The target is a hotdog fold thioesterase.

Target sequence: MKTRLEEYKKIVETHQRHAPISELIDMRMTAIEKGQAIFELDVKNEFLNSINTMQGGVISIMADAAMGIAFGSVLDTDTKFSTIEFKINFFRPVTHGHLVAVGEVKYRGKKIGYTACEILNSENKLIANAVGTCIILR

Starting minibinder: QKETLDEVLALLKKNWDKLSESDKETVERFEKLLKGAAKNDGDDDDDSAAAKLIARVAMRFFMAILKRVQ

Predicted structure:
């Protein structure tokens, strides 16, 4: 059986989407190593709210994916896990361009993982960050 | 004994033909991010934090890739 990391590397190598939600919002996992995941997307008009800034919920999907995949990458393929919670802070409005999410495992215990994500725009400015807690299930 | 980011990148370039196509793409992606971060650095705390993040993450990726070809 392949490890989760090996599965994720295959997705990156073949330019596939890691999940149906990535297809919906045209998001890609573009790099993966043990405990670190990079996701990218181009801002689409469909992501904008009534004042033409990107909905925080879409940014939140990106952060959640980056943190969750980063945590999955340190687990065996058969190990189930889930996010308990995460908190996200929005620092800059987004109206257009390209976003990069950097997800990392900060701490891994037997049952609990602590993750973080930072999201940059095309000018490499920090537009959001997040921290989260994952739990290993059976 | 830690290598600098520039030293590790130079070793990757020296071993370039041994890298997988996916690893080459990853190195090139981080090179672009590093150049963008350098252009923005020095203006405020957010720029410095972003540059430090990119450098730290790039180093971990570069070290993992280098280990695969040594």
């Amino acid at each position: 059986m392949k490890t989760r990391l090996e599965e994720y590397k295959k997705i990156v190598e073949t330019h596939q989407r890691h999940a149906p939600i990535s297809e919906l919002i045209d998001m890609r996992m573009t790099a993966i190593e043990k405990g670190q995941a990079i996701f990218e997307l181009d801002v689409k008009n469909e992501f904008l709210n009534s004042i033409n800034t990107m909905q925080g919920g879409v940014i939140s999907i990106m952060a959640d994916a980056a943190m969750g995949i980063a945590f999955g990458s340190v687990l065996d393929t058969d190990t189930k896990f889930s996010t308990i919670e995460f908190k996200i802070n929005f620092f800059r409005p987004v109206t257009h361009g390209h976003l990069v999410a950097v997800g990392e495992v900060k701490y891994r215990g037997k049952k609990i993982g602590y993750t973080a994500c930072e999201i940059l725009n095309s000018e490499n400015k920090l537009i959001a960050n997040a921290v989260g807690t994952c739990i290993i299930l059976r | 004994q830690k290598e600098t980011l520039d030293e590790v990148l130079a070793l990757l370039k020296k071993n370039w033909d041994k890298l997988s196509e996916s690893d080459k793409e990853t190195v090139e992606r981080f090179e672009k991010l590093l150049k963008g971060a350098a252009k923005n650095d020095g203006d405020d705390d957010d720029d410095s934090a972003a540059a430090k993040l990119i450098a730290r993450v790039a180093m971990r990726f570069f070290m993992a890739i280098l280990k695969r070809v040594q």

Nothing here is measured in a laboratory: every structure and every effect on binding is computed.

The first mutant swaps E to D at position 25, A to E at position 50 and A to D at position 64. Computationally, it binds far less favorably than the starting design, which remains the template, and it has no reliable pose. In the template, A64 rests against the target's E33, so an aspartate there could bring like charges together. E25 only grazes the target's H15, and A50 its L120 and N124.

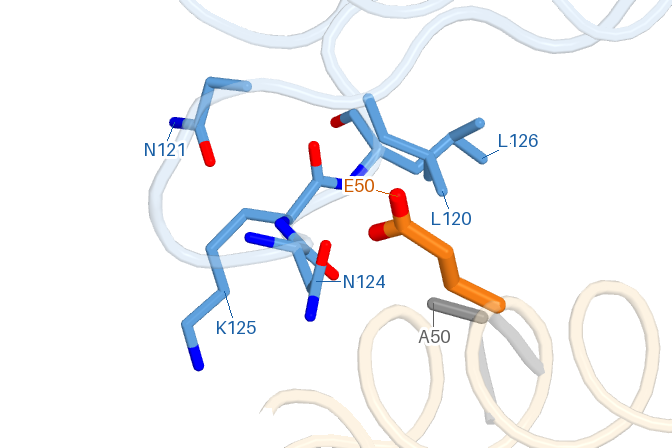
A to E at position 50, overlaid on the template's pose near target L120, N124 and K125, with the old side chain gray, the new one orange and target residues blue. Only one of the repeated predictions is pictured each time, with dashes for its possible hydrogen bonds; the text counts only contacts that most of the models share.

With T to W at position 26, A to Y at position 50 and A to H at position 64, the binder is expected to underperform the template by a wide margin. Its placement is uncertain. Each swap puts a ring where a small side chain faced the target, T26 having brushed the target's T30 and A31, so crowding is a plausible cause.

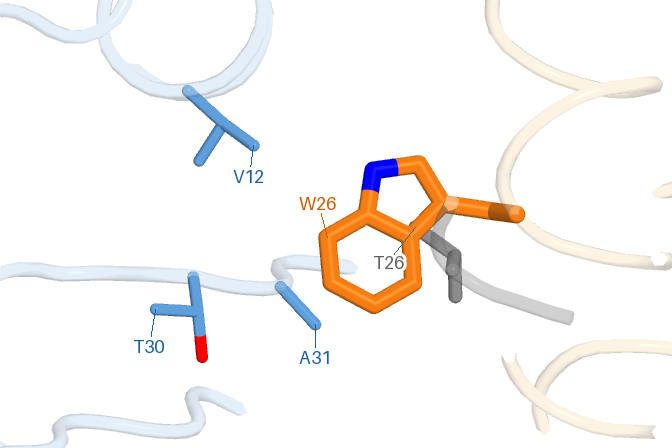
T to W at position 26, with target V12, T30 and A31.

Swapping F to W at position 30, L to Q at position 33, A to K at position 37 and A to G at position 64 makes for a worse predicted binder. No dependable pose emerges. The template packs F30 on the target's I38 and hydrogen-bonds to its N124 through the backbone of L33. A larger ring and a polar neighbor may disturb this patch, while glycine may loosen the third helix.

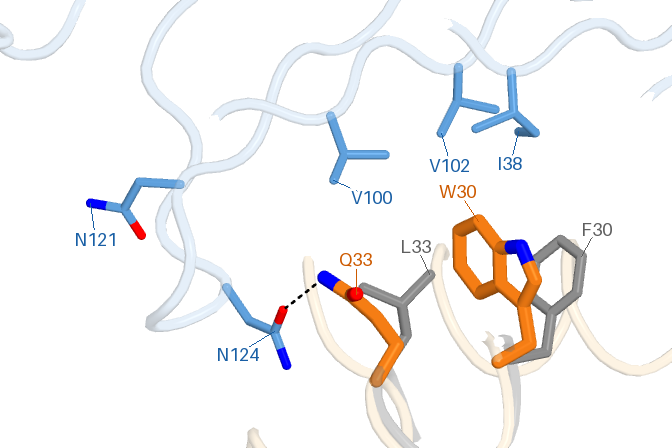
F to W at position 30 and L to Q at position 33, with target I38, V100 and N124.

V to T at position 57 is likely to be highly beneficial for binding, and this mutant becomes the template. Both side chains pack on the target's V102, so the contacts do not explain the gain. Threonine keeps valine's branched shape while adding a hydroxyl, which might suit a spot bordered by the target's polar Q36 and E104.

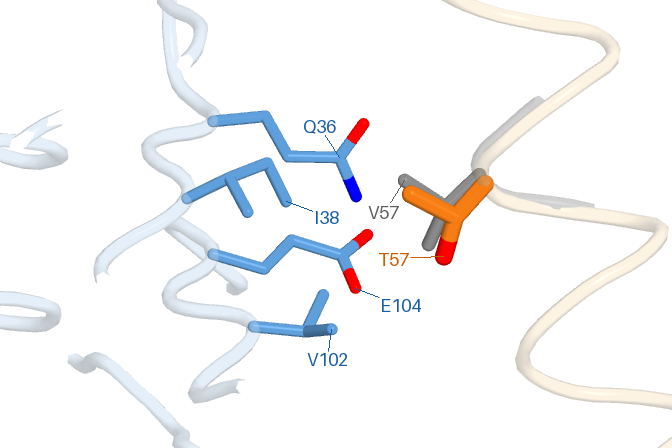
V to T at position 57, with target Q36, I38, V102 and E104.

T to Y at position 57 leaves the binder much weaker in the prediction, and the template stands. The mutant has no trustworthy pose. Tyrosine also carries a hydroxyl, but its ring is probably too large for the space threonine fills against the target's V102.

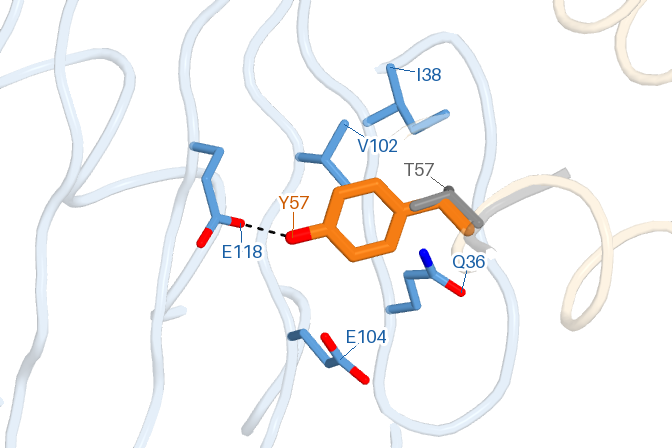
T to Y at position 57, with target V102, E104 and E118.

The next mutant carries L to M at position 33, A to G at position 50 and L to V at position 53. Computationally, it binds more favorably than the template and replaces it. M33 packs on the target's V100, whereas L33 offered a backbone hydrogen bond to N124. G50, like alanine, only skims the target's L120 and N124. V53 keeps the leucine's contact with target E118 but not with V102 or L120, and the binder's R56 gains a salt bridge to E118. Smaller side chains may let the third helix settle differently, though no single swap can be credited.

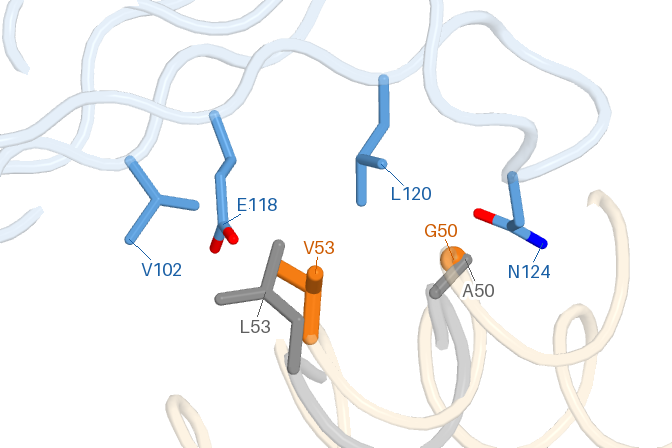
L to V at position 53 and A to G at position 50, with target V102, E118, L120 and N124.

As long as it includes E to Q at position 25, R to E at position 56, F to L at position 61 and R to S at position 68, the binder is predicted to fall far below the template. F61 spreads across the target's A31, I32, E33, Q36 and I38, but leucine reaches only E33. The salt bridges from R56 to target E118 and from R68 to target E33 vanish, and Q25 makes no lasting contact. Less packing and less positive charge over an acidic surface could both contribute.

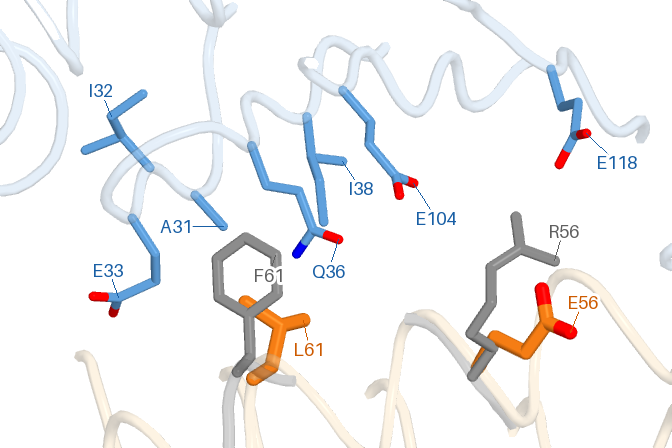
F to L at position 61 and R to E at position 56, with target A31, E33, I38 and E118.

Against the target, T to D at position 26, F to Y at position 30, R to W at position 56 and R to W at position 68 make for a much worse computed binder. The pose is unresolved. Tryptophan cannot replace either arginine's salt bridge, and the tyrosine hydroxyl may be unwelcome beside the target's nonpolar I38.

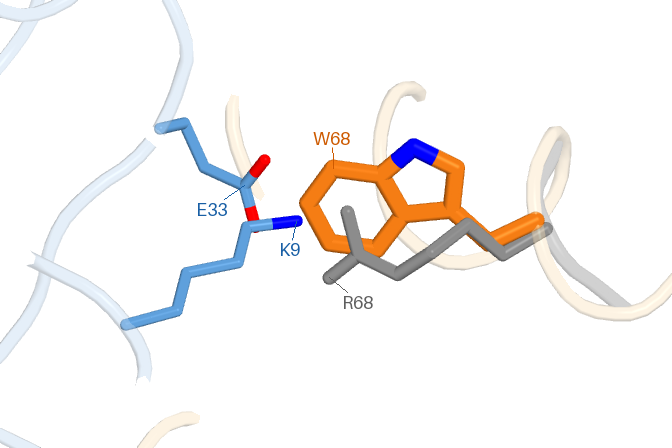
R to W at position 68, overlaid on the template's pose beside target K9 and E33.

Together, F to L at position 30, V to I at position 53 and I to V at position 54 are likely neutral for binding, so the template is kept. L30 retains only a glancing contact with the target's I38. I53 adds packing on the target's L120 just as V54 gives it up, with V54 staying on N124, and the backbone of M33 bonds to N124. These modest nonpolar changes may offset one another.

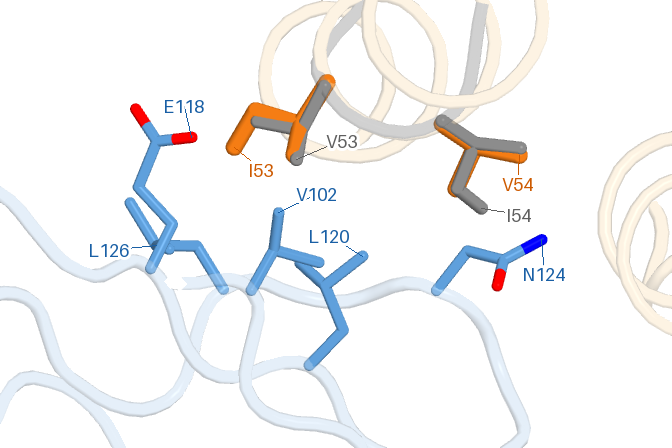
V to I at position 53 and I to V at position 54, with target E118, L120 and N124.

Swapping N to R at position 40, R to Q at position 56 and R to K at position 60 leaves a binder predicted to be about as good, and the template is unchanged. R40 trades a hydrogen bond to the backbone of target E123 for an unfavorable approach to K125. Q56 loses the bridge to target E118, and the binder's D46 loses its bridge to R92. K60, however, preserves the bridge to target E104 and packs on Q36. The bridge from position 56 therefore appears dispensable in this setting.

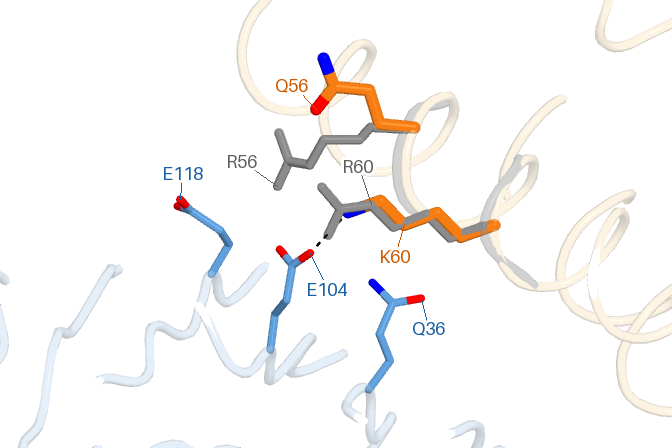
R to K at position 60 and R to Q at position 56, with target Q36, E104 and E118.

Computationally, the mutant with V to F at position 53, R to Y at position 60 and R to M at position 68 binds far less favorably than the template. F53 reaches the target's V102 and L120 as well as E118, but the binder's I54, R56 and T57 lose their respective contacts with N124, E118 and V102, perhaps because the ring props the helix away. Y60 hydrogen-bonds to the backbone of target K34, yet the bridge to E104 is gone, as is the one from position 68 to E33.

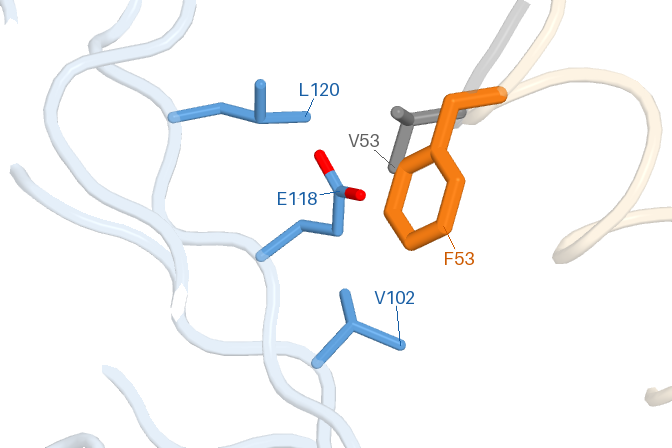
V to F at position 53, with target V102, E118 and L120.

With R to T at position 29, M to L at position 33, A to R at position 37 and F to Q at position 61, the binder is expected to trail the template badly. T29 loses the arginine's packing on target T30 and its bridge to E40, and L33 scarcely reaches V100. Q61 offers a hydrogen bond to target Q36 in place of the ring's broad packing. R37 gains packing on the target's N124, but the binder's I54 loses it.

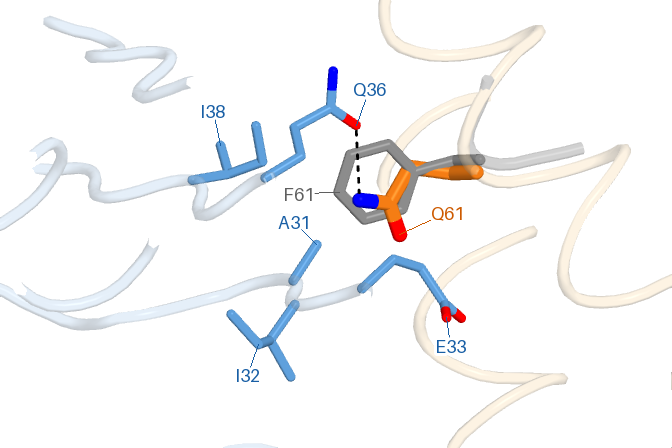
F to Q at position 61, with target A31, I32, E33, Q36 and I38.

G to A at position 36, G to A at position 50, T to V at position 57 and A to P at position 64 make for a far worse modelled binder. It cannot be placed with confidence. The valine undoes the earlier favorable swap over the target's V102, and proline probably distorts the helix where A64 meets the target's E33.

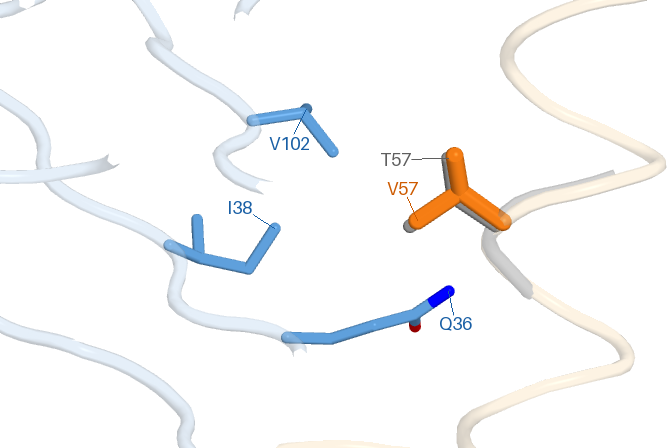
T to V at position 57, with target Q36, I38 and V102.

D to G at position 47 is likely neutral for binding and is not adopted. The salt bridge to the target's K125 gives way to a faint contact, while the binder's R60 gains packing on Q36. The bridge may contribute little, as is common for charge pairs exposed to water.

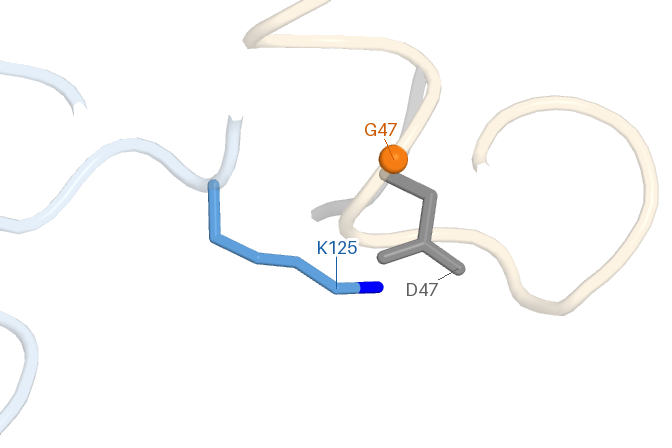
D to G at position 47, with target K125.

Swapping E to M at position 25, R to M at position 56, F to M at position 61 and A to T at position 64 leaves a much weaker predicted binder than the template. M25 adds packing on the target's V12 and E13, and T64 still touches E33. M56 loses the bridge to target E118, M61 covers the ring's site except for I32, and the binder's I54 comes off N124. Flexible methionine may be a poor substitute for a flat ring, although the contacts only partly explain so large a drop.

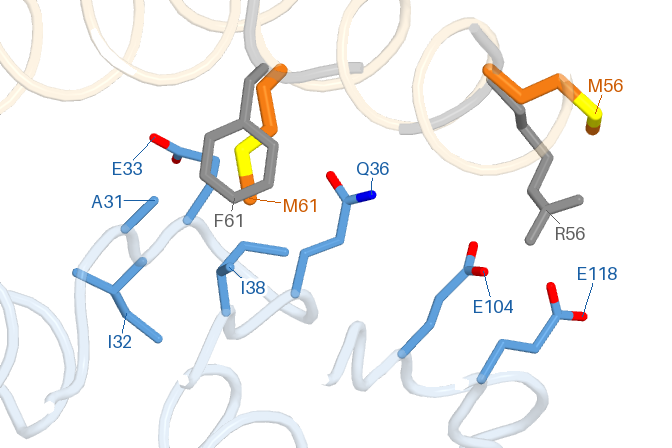
F to M at position 61 and R to M at position 56, with target I32, I38 and E118.

With G to T at position 36, D to G at position 47, S to A at position 48 and I to V at position 54, the binder is expected to outbind the template, and it takes over that role. T36 packs on the target's E123 and N124, where glycine hardly made contact. G47 gives up the bridge to target K125, but the binder's D43 now supplies one, and the backbone of M33 bonds to N124. V54 stays on target N124 while leaving L120, and A48 makes no persistent contact. Since the swaps at 47 and 54 appeared earlier in neutral mutants, T36 is a plausible contributor, but it is never tested alone.

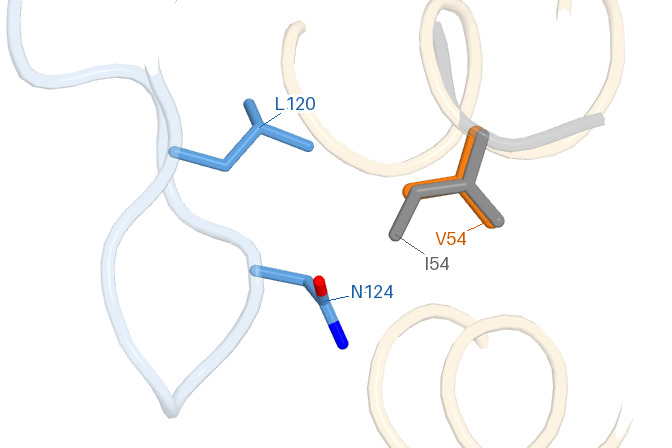
I to V at position 54, with target L120 and N124.

This last template is the best design overall, with a confidently modelled interface and far better predicted binding than the start. It carries forward M33, T36, G47, A48, G50, V53, V54 and T57.

Final sequence: QKETLDEVLALLKKNWDKLSESDKETVERFEKMLKTAAKNDGDDDDGAAGAKVVARTAMRFFMAILKRVQ

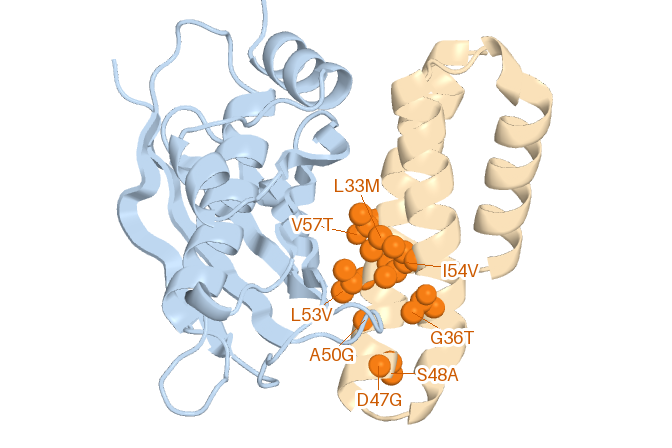
The final complex, with the target pale blue, the binder pale orange and the side chains that differ from the start as orange spheres.

Against this target, the predictions favor two binder helices laid closely over its strands and the loop around N124. The clearest preference, established by single swaps, is for threonine at binder position 57 over target V102, ahead of valine and tyrosine. The best design also places phenylalanine at 61 across target A31 to I38 and alanine at 64 against E33. Every mutant altering either position fares worse, though always with other swaps present. Medium-sized nonpolar side chains suit binder positions 30, 33, 53 and 54, which face the target's I38, V100, L120 and N124, while threonine at 36 fits against the loop.

Around this core, the predictions favor positive side chains at binder positions 29, 60 and 68, opposite the target's E40, E104 and E33, and aspartates near its R92 and K125. The charges at binder positions 47 and 56 seem less essential. The changes to avoid, judging mostly from combined swaps, are large rings at 26, 50, 53 and 57, anything bigger than phenylalanine at 30, acid or proline at 64, and loss of the ring at 61.